Interviewer: The target is small ribosomal subunit protein uS8 from Erythrobacter litoralis: MAMTDPLGDMLTRIRNGQQAKKDSVLSPASKLRANVLEVLQREGYIRGYSEDASGKHAALRIELKYFEGEPAIKHVARVSKPGRRIYSGSKELPTVRNGLGITIVSTPKGVLSDNEARTQNVGGEVLAEVF

The starting binder is: DEEEDERLAEAPARQFVDEARRRGDPELIREIRRDFREMLARWRRRGRRFREFPEFREFRERYRRRQ

The two are predicted to dock like this:
């Protein structure tokens, strides 16, 4: 049975794993999910991720990040959902936590943070917000 | 009040991000955001009033000179 929102599922696993103080969580793999993890990693929200081929289906192992036991991610939420897509131009990207958080945007130039999308002057589908 | 302390910490960080954006320095923006998150996480773990938290003073000084 296919998931209704595969990206949302991954973000929920990350949120729940952080709350449980886990070292890592698993998510079913996809190109989109991996691209979102790349943004999270370079912005410092996770330690990294790797492909996990040990099971029946390809998965992503996501290494969760903490500072002295406190989660690096305080908040993560889906913005654009399969039933209601949200798009933005580069100059109209939503502000998260007064500019101290990020949005993750799917653009023609790749999956980017809000700051990266502004710098490259591209907009797209606003996938998630994080802080 | 934890919410008030977070707002007091956010104001300088927001100013630093705004200045870095005005200069067109995206790597500085990333650095400020990361450092702020690390500082805030450590403060939340330690539970002290924010004005008494030395990492906040260090954060402000670090980016005040670079602006």
């Amino acid at each position: 049975m296919a998931m209704t929102d595969p990206l949302g599922d991954m973000l929920t696993r990350i949120r729940n794993g952080q709350q449980a103080k886990k070292d890592s969580v698993l998510s079913p793999a996809s190109k989109l999910r991996a691209n979102v993890l790349e943004v999270l990693q370079r912005e410092g929200y996770i330690r990294g991720y790797s492909e996990d081929a040990s099971g029946k289906h390809a998965a992503l192992r996501i290494e969760l990040k903490y500072f002295e036991g406190e989660p690096a991610i305080k908040h993560v939420a889906r913005v654009s959902k399969p039933g209601r897509r949200i798009y933005s131009g580069s100059k109209e990207l939503p502000t998260v936590r007064n500019g101290l958080g990020i949005t993750i945007v799917s653009t023609p130039k790749g999956v980017l943070s809000d700051n990266e999308a502004r710098t490259q002057n591209v907009g797209g589908e606003v996938l998630a917000e994080v802080f | 009040d934890e919410e008030e302390d977070e707002r007091l910490a956010e104001a300088p960080a927001r100013q630093f991000v705004d200045e870095a954006r005005r200069r067109g320095d995206p790597e500085l923006i990333r650095e400020i955001r990361r450092d702020f998150r690390e500082m805030l996480a450590r403060w939340r773990r330690r539970g002290r009033r924010f004005r008494e938290f030395p990492e906040f003073r260090e954060f402000r000084e670090r980016y005040r000179r670079r602006q």

Designer: All the structures and binding outcomes here are computed, not measured.

Interviewer: What do R21E and I29V do for the binder?

Designer: They are predicted to improve binding, and this mutant becomes the running best. In binder helix 1, R21 sits near the target's R118, positive against positive. E21 forms a salt bridge there and hydrogen-bonds to target N115, which position 29 in helix 2 touches as either isoleucine or valine. Relief of repulsion is a plausible cause, though neither replacement is isolated.

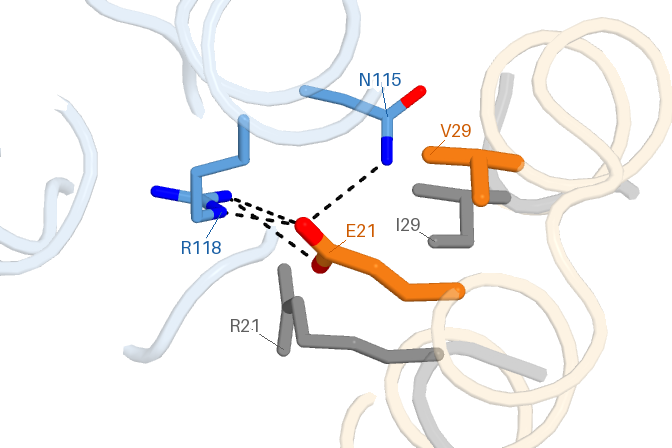
R21E and I29V beside target N115 and R118, with old side chains gray, new ones orange and target residues blue. Each close-up shows one of several predicted models, with close polar atoms joined by dashes; the text counts only contacts that most of the models share.

Interviewer: And adding D1G, R14S and R46S?

Designer: That mutant ranks higher, so all three stay. S14 keeps the arginine's contact with target N98 and adds a hydrogen bond to its backbone, something a short hydroxyl suits. S46 gives up a salt bridge to target E68, and position 1 has no lasting contact either way. The new bond may help, but the credit can't be divided.

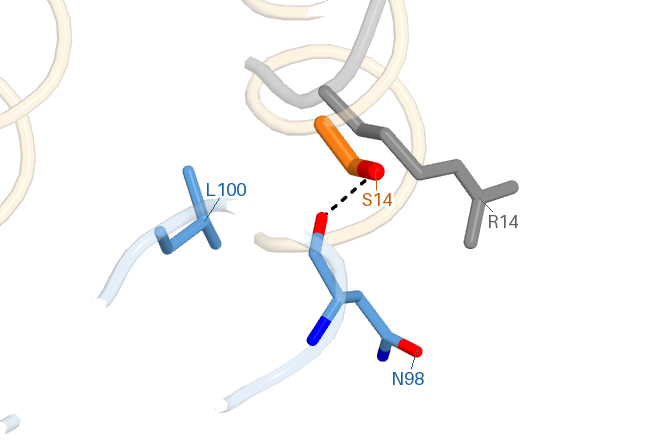
R14S with target N98 and L100.

Interviewer: How about A13F, R33N and F36L?

Designer: They come out far behind in the prediction, with no reliable placement on the target. All three original residues lie against target L100. Binder R33 also hydrogen-bonds to the target backbone at G99 and G101 and pairs with its D114. Asparagine lacks that reach and charge, though the other replacements could contribute.

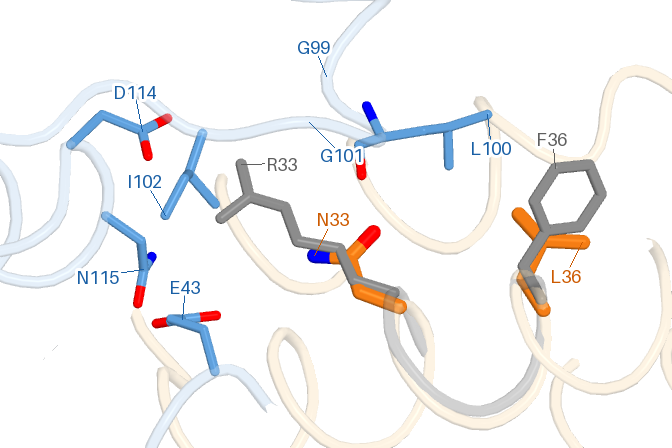
R33N and F36L overlaid on the earlier pose, near target G99, L100, G101 and D114.

Interviewer: What happens with E10N, V17S and R42S?

Designer: Binding is predicted to be much weaker, and the bound arrangement is uncertain. In the running best, E10 pairs with target R97 and touches L100, V17 grazes target G99 and L100, and the binder's R42 rests against target F67 and E68. Smaller, neutral polar residues may weaken several of these patches at once.

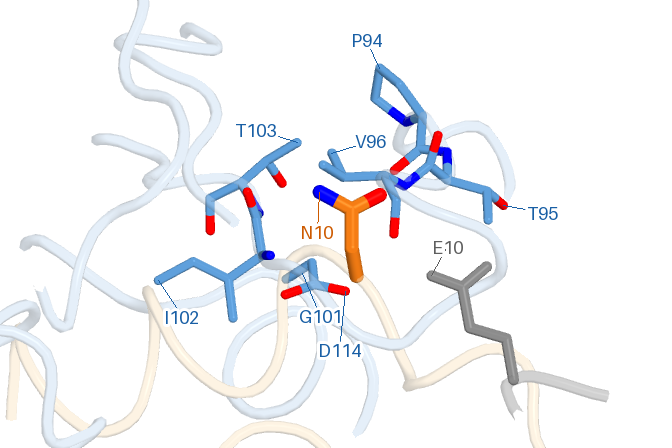
E10N overlaid on the earlier pose, with target residues including V96, G101 and I102.

Interviewer: Suppose V17S comes with R30K and R42Y?

Designer: The mutant ranks far lower, with no dependable structure to inspect. Binder R30 forms salt bridges with target E43 and E116; lysine keeps the charge but lacks arginine's broad hydrogen-bonding head. This mutant and the previous one both carry V17S and replace binder R42, so either shared change could be responsible.

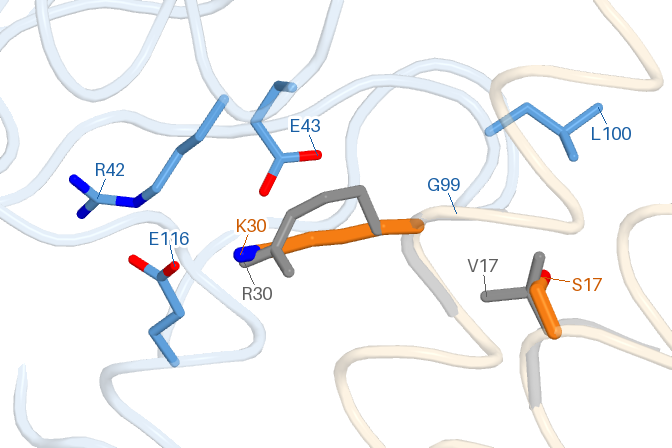
R30K and V17S overlaid on the earlier pose, near target E43, E116, G99 and L100.

Interviewer: Where do P26L, R33Y and R37I land?

Designer: Far behind in the prediction, without a settled binding mode. Binder P26 only brushes target N115 and T119, but the arginines are well engaged: R33 holds the target's G99 to G101 loop, while R37 hydrogen-bonds to target Y45 and the E43 backbone. Losing those donors is the likelier explanation.

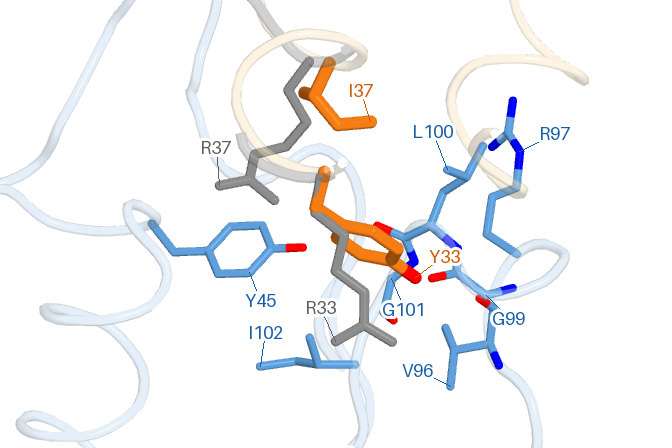
R33Y and R37I overlaid on the earlier pose, near target Y45, G99, L100 and G101.

Interviewer: What about P26L with E6L?

Designer: This pair is predicted to bind more tightly and joins the running best. L26, early in helix 2, spreads against target N115, E116 and T119, while L6 loses the glutamate's salt bridge to target R97. Better packing may outweigh that loss, since even polar residues offer carbon surface to a leucine. It also points toward the arginine replacements as the previous mutant's problem.

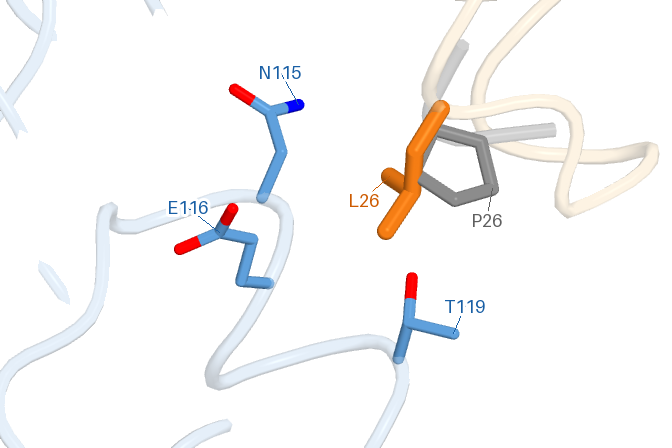
P26L beside target N115, E116 and T119.

Interviewer: How do V29Q and A41H fare?

Designer: They are predicted to impair binding. Q29 gains a hydrogen bond to target N115, and H41 keeps target F67 while exchanging E68 for E70. But binder R33 loses its links to target G101 and D114, so the larger side chains may disturb more than they add.

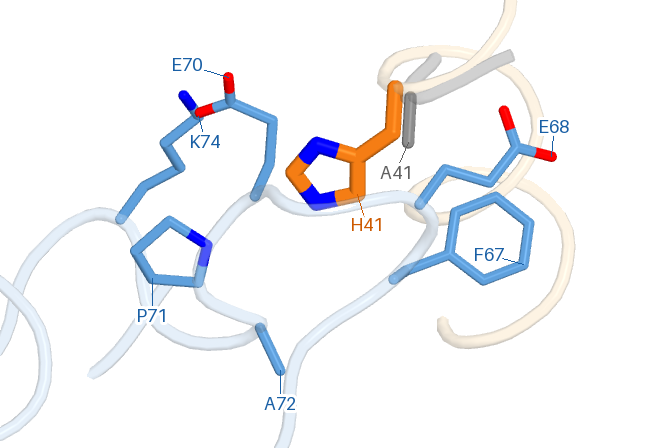
A41H among target F67, E68, E70 and K74.

Interviewer: And S14N, R33E and R34Q?

Designer: That combination ranks much lower, and its position on the target is unresolved. Binder S14 normally bonds to the target's N98 backbone, and R34 makes only glancing contact. I suspect R33E most, because it puts a negative charge where arginine pairs with the target's acidic E43 and D114.

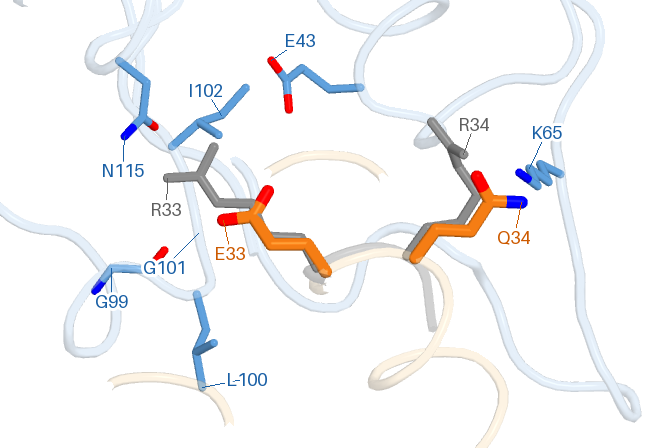
R33E and R34Q overlaid on the earlier pose, near target E43, K65 and L100.

Interviewer: What comes of A11E and V17I?

Designer: Predicted binding is about level, so the running best stands. Position 11 has no steady contact before or after. I17 meets target L100 more fully than valine does, but binder A13 and R33 lose touch with that leucine, which looks like an even trade.

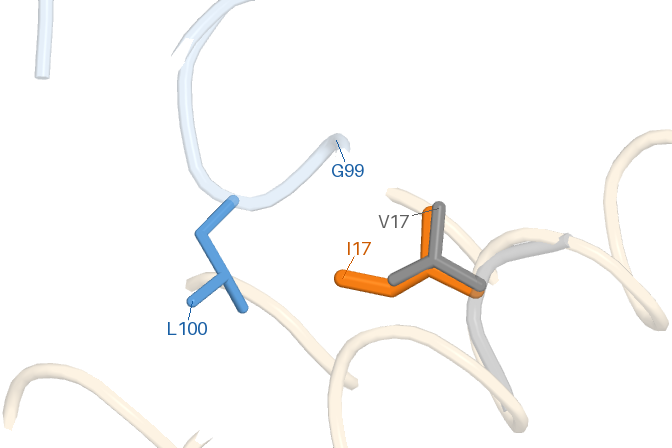
V17I beside target G99 and L100.

Interviewer: What if the replacements are S14Y and R30Y?

Designer: The mutant is predicted to bind far more weakly. Y14 lies against target N98 and G99 but lacks serine's backbone hydrogen bond. Y30 touches target E43 and hydrogen-bonds to E116, yet the salt bridges to both are gone. Aromatic bulk seems a poor substitute for those polar interactions.

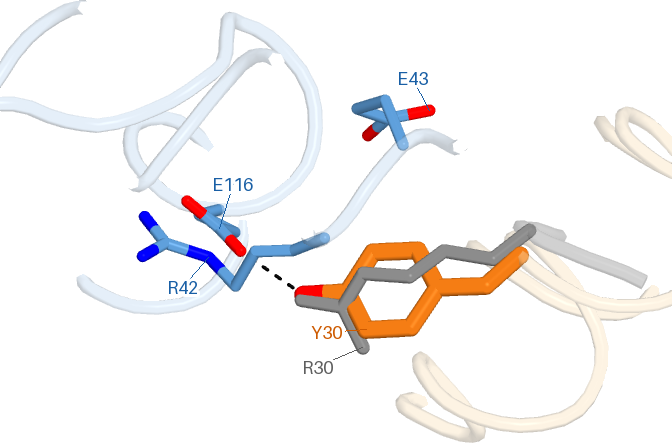
R30Y with target R42, E43 and E116.

Interviewer: How does L26H with R33V compare?

Designer: It comes out far behind in the prediction, and no trustworthy complex emerges. Histidine replaces a leucine fitted against target N115, E116 and T119, and valine's side chain can make none of R33's salt bridges or hydrogen bonds. Either could hurt, though losing R33 is a recurring theme.

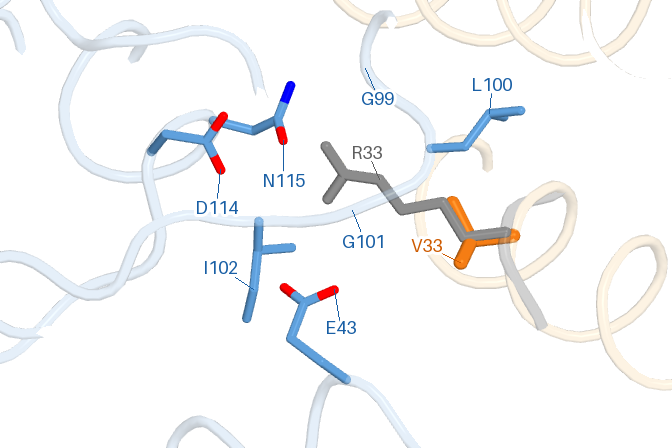
R33V overlaid on the earlier pose, near target E43, G99, G101 and D114.

Interviewer: And E10M with A13Y?

Designer: They rank lower. M10 touches target N98 and L100 but cannot form the salt bridge to R97. Y13 loses alanine's contact with target L100 and merely skims N98. The binder also sits differently, perhaps because tyrosine is too large there or because the charge pair is missing.

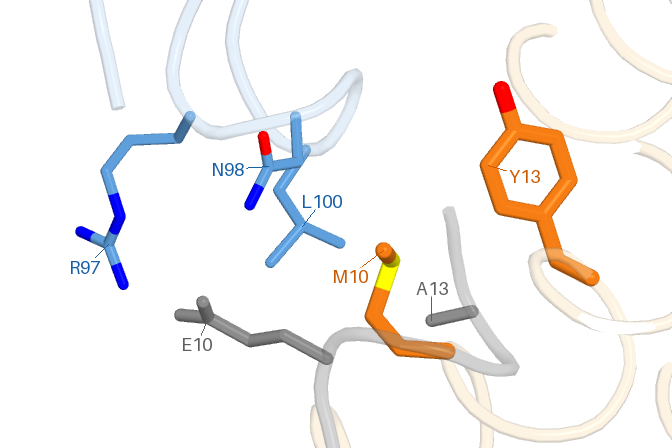
E10M and A13Y near target R97, N98 and L100.

Interviewer: What is the effect of D18R and F50M?

Designer: The mutant comes out ahead in the prediction and becomes the running best. Neither position 18 in helix 1 nor position 50 in a loop holds a steady target contact, before or after, and binder R33 loses its salt bridge to target D114. The contacts don't explain this gain.

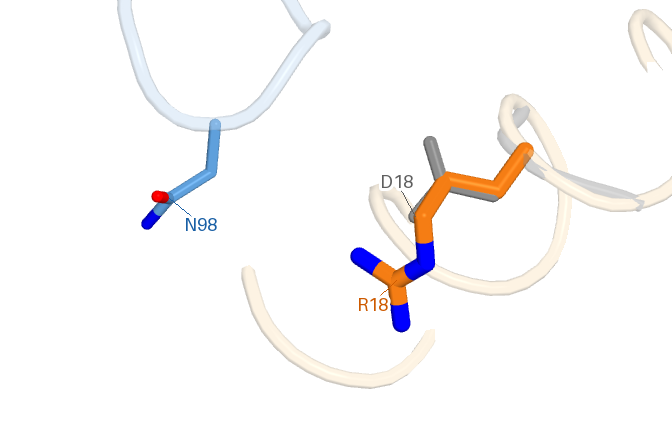
D18R with target N98.

Interviewer: How about E21D and R22E?

Designer: They rank about the same and aren't kept. The shorter D21 loses some packing but retains the hydrogen bond to target N115 and the salt bridge to R118. Position 22 has no regular partner on the target with either charge.

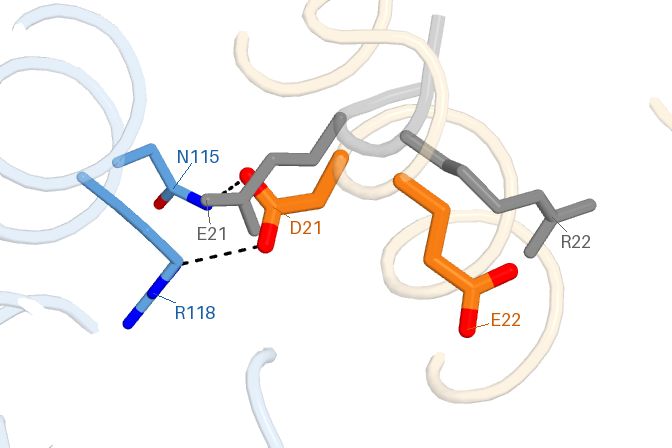
E21D and R22E with target N115 and R118.

Interviewer: What do R33T and E38M do?

Designer: They are predicted to weaken binding. T33 hardly reaches target G99 and L100, giving up arginine's hydrogen bonds and its salt bridge to target E43. M38 lies against target F67 just as glutamate does, so position 33 is the likelier cause.

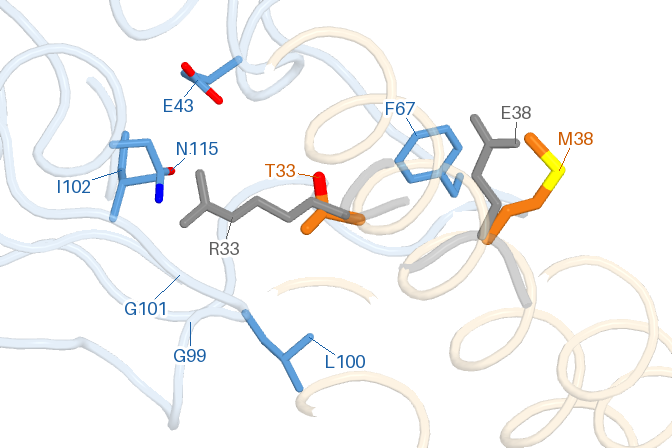
R33T and E38M near target E43, F67, G99 and L100.

Interviewer: And E21L, F36L and E38I together?

Designer: The prediction hardly moves, and the running best stays. L36 and I38 preserve the contacts with target L100 and F67, respectively. L21 still touches target N115 but loses its hydrogen bond and the salt bridge to R118. Removing the original arginine may therefore matter more than supplying an acid, although new contacts elsewhere with target F67 and G99 could be compensating.

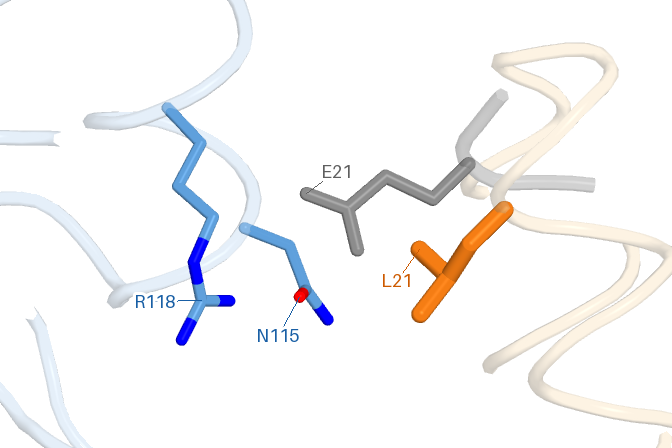
E21L beside target N115 and R118.

Interviewer: What about A11R with E21D?

Designer: It ranks roughly level and isn't carried forward. D21 again keeps the polar links to target N115 and R118. R11, like alanine and glutamate before it, finds no lasting contact, which suggests charge there matters little.

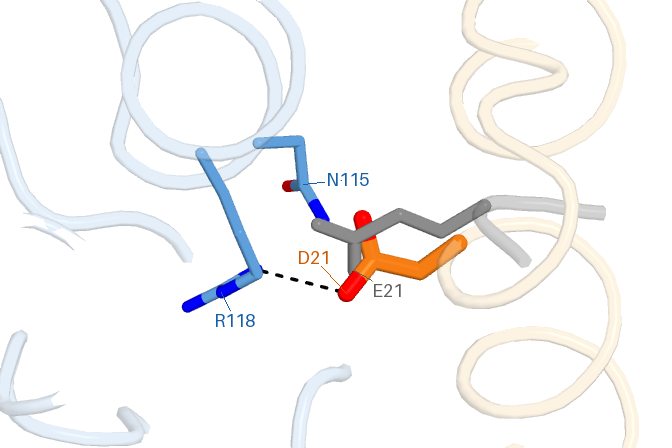
E21D beside target N115 and R118.

Interviewer: How do E38M, A41K and R42F turn out?

Designer: They are predicted to impair binding greatly. M38 and K41 still meet target F67, and K41 bonds to the target's P71 backbone, but it loses alanine's contact with E68. F42 only grazes target E68, where arginine lies against both F67 and E68. Binder R44 also loses its salt bridge to target E70, so the fit along this loop probably suffers.

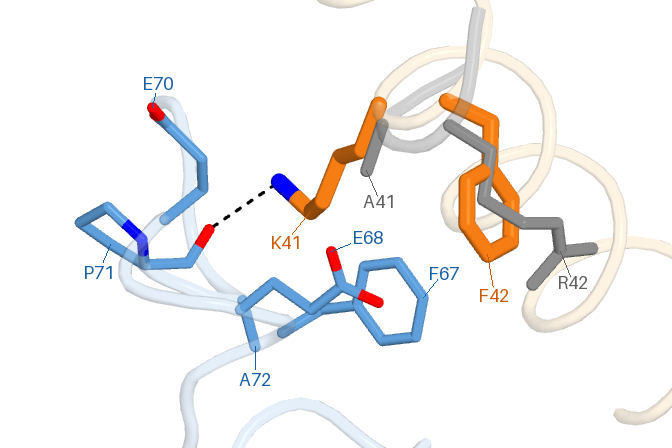
A41K and R42F near target F67, E68, E70 and P71.

Interviewer: Which design is best overall?

Designer: The one carrying D1G, E6L, R14S, D18R, R21E, P26L, I29V, R46S and F50M. It is predicted to bind far more tightly than the start, with a well-defined modelled interface: GEEEDLRLAEAPASQFVREAERRGDLELVREIRRDFREMLARWRRSGRRMREFPEFREFRERYRRRQ

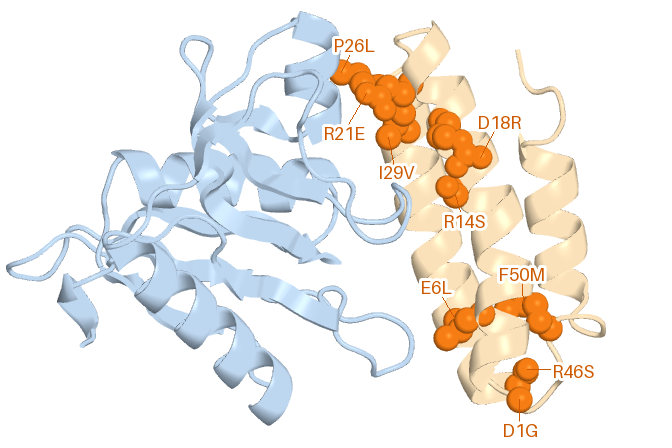
The final complex, with the target pale blue, the binder pale orange and side chains that differ from the start as orange spheres.

Interviewer: So what does this target want from a binder?

Designer: The predictions favor arginines along helix 2: R30 for the target's E43 and E116, R37 for its Y45 and E43 backbone, and especially R33 for its G99 and G101 backbone. Every mutant lacking R33 ranks lower, though always with other replacements present.

Around target L100, they favor a small residue at binder position 13 and a hydrophobic one at 36, with E10 pairing with target R97 and S14 bonding to target N98. By the target's N115 to T119 helix, leucine suits binder position 26, and 21 accepts an acid or leucine. Along the target's F67 to E70 loop, they favor keeping binder A41, R42, R44 and R45, while 38 tolerates glutamate or isoleucine.

The predictions argue against a positive charge facing target R118, shortening or reversing the charge of binder R33, aromatics at binder positions 13, 14 and 30, bulk at 41, and possibly serine at 17. Because the replacements come in groups, each of these preferences remains an inference.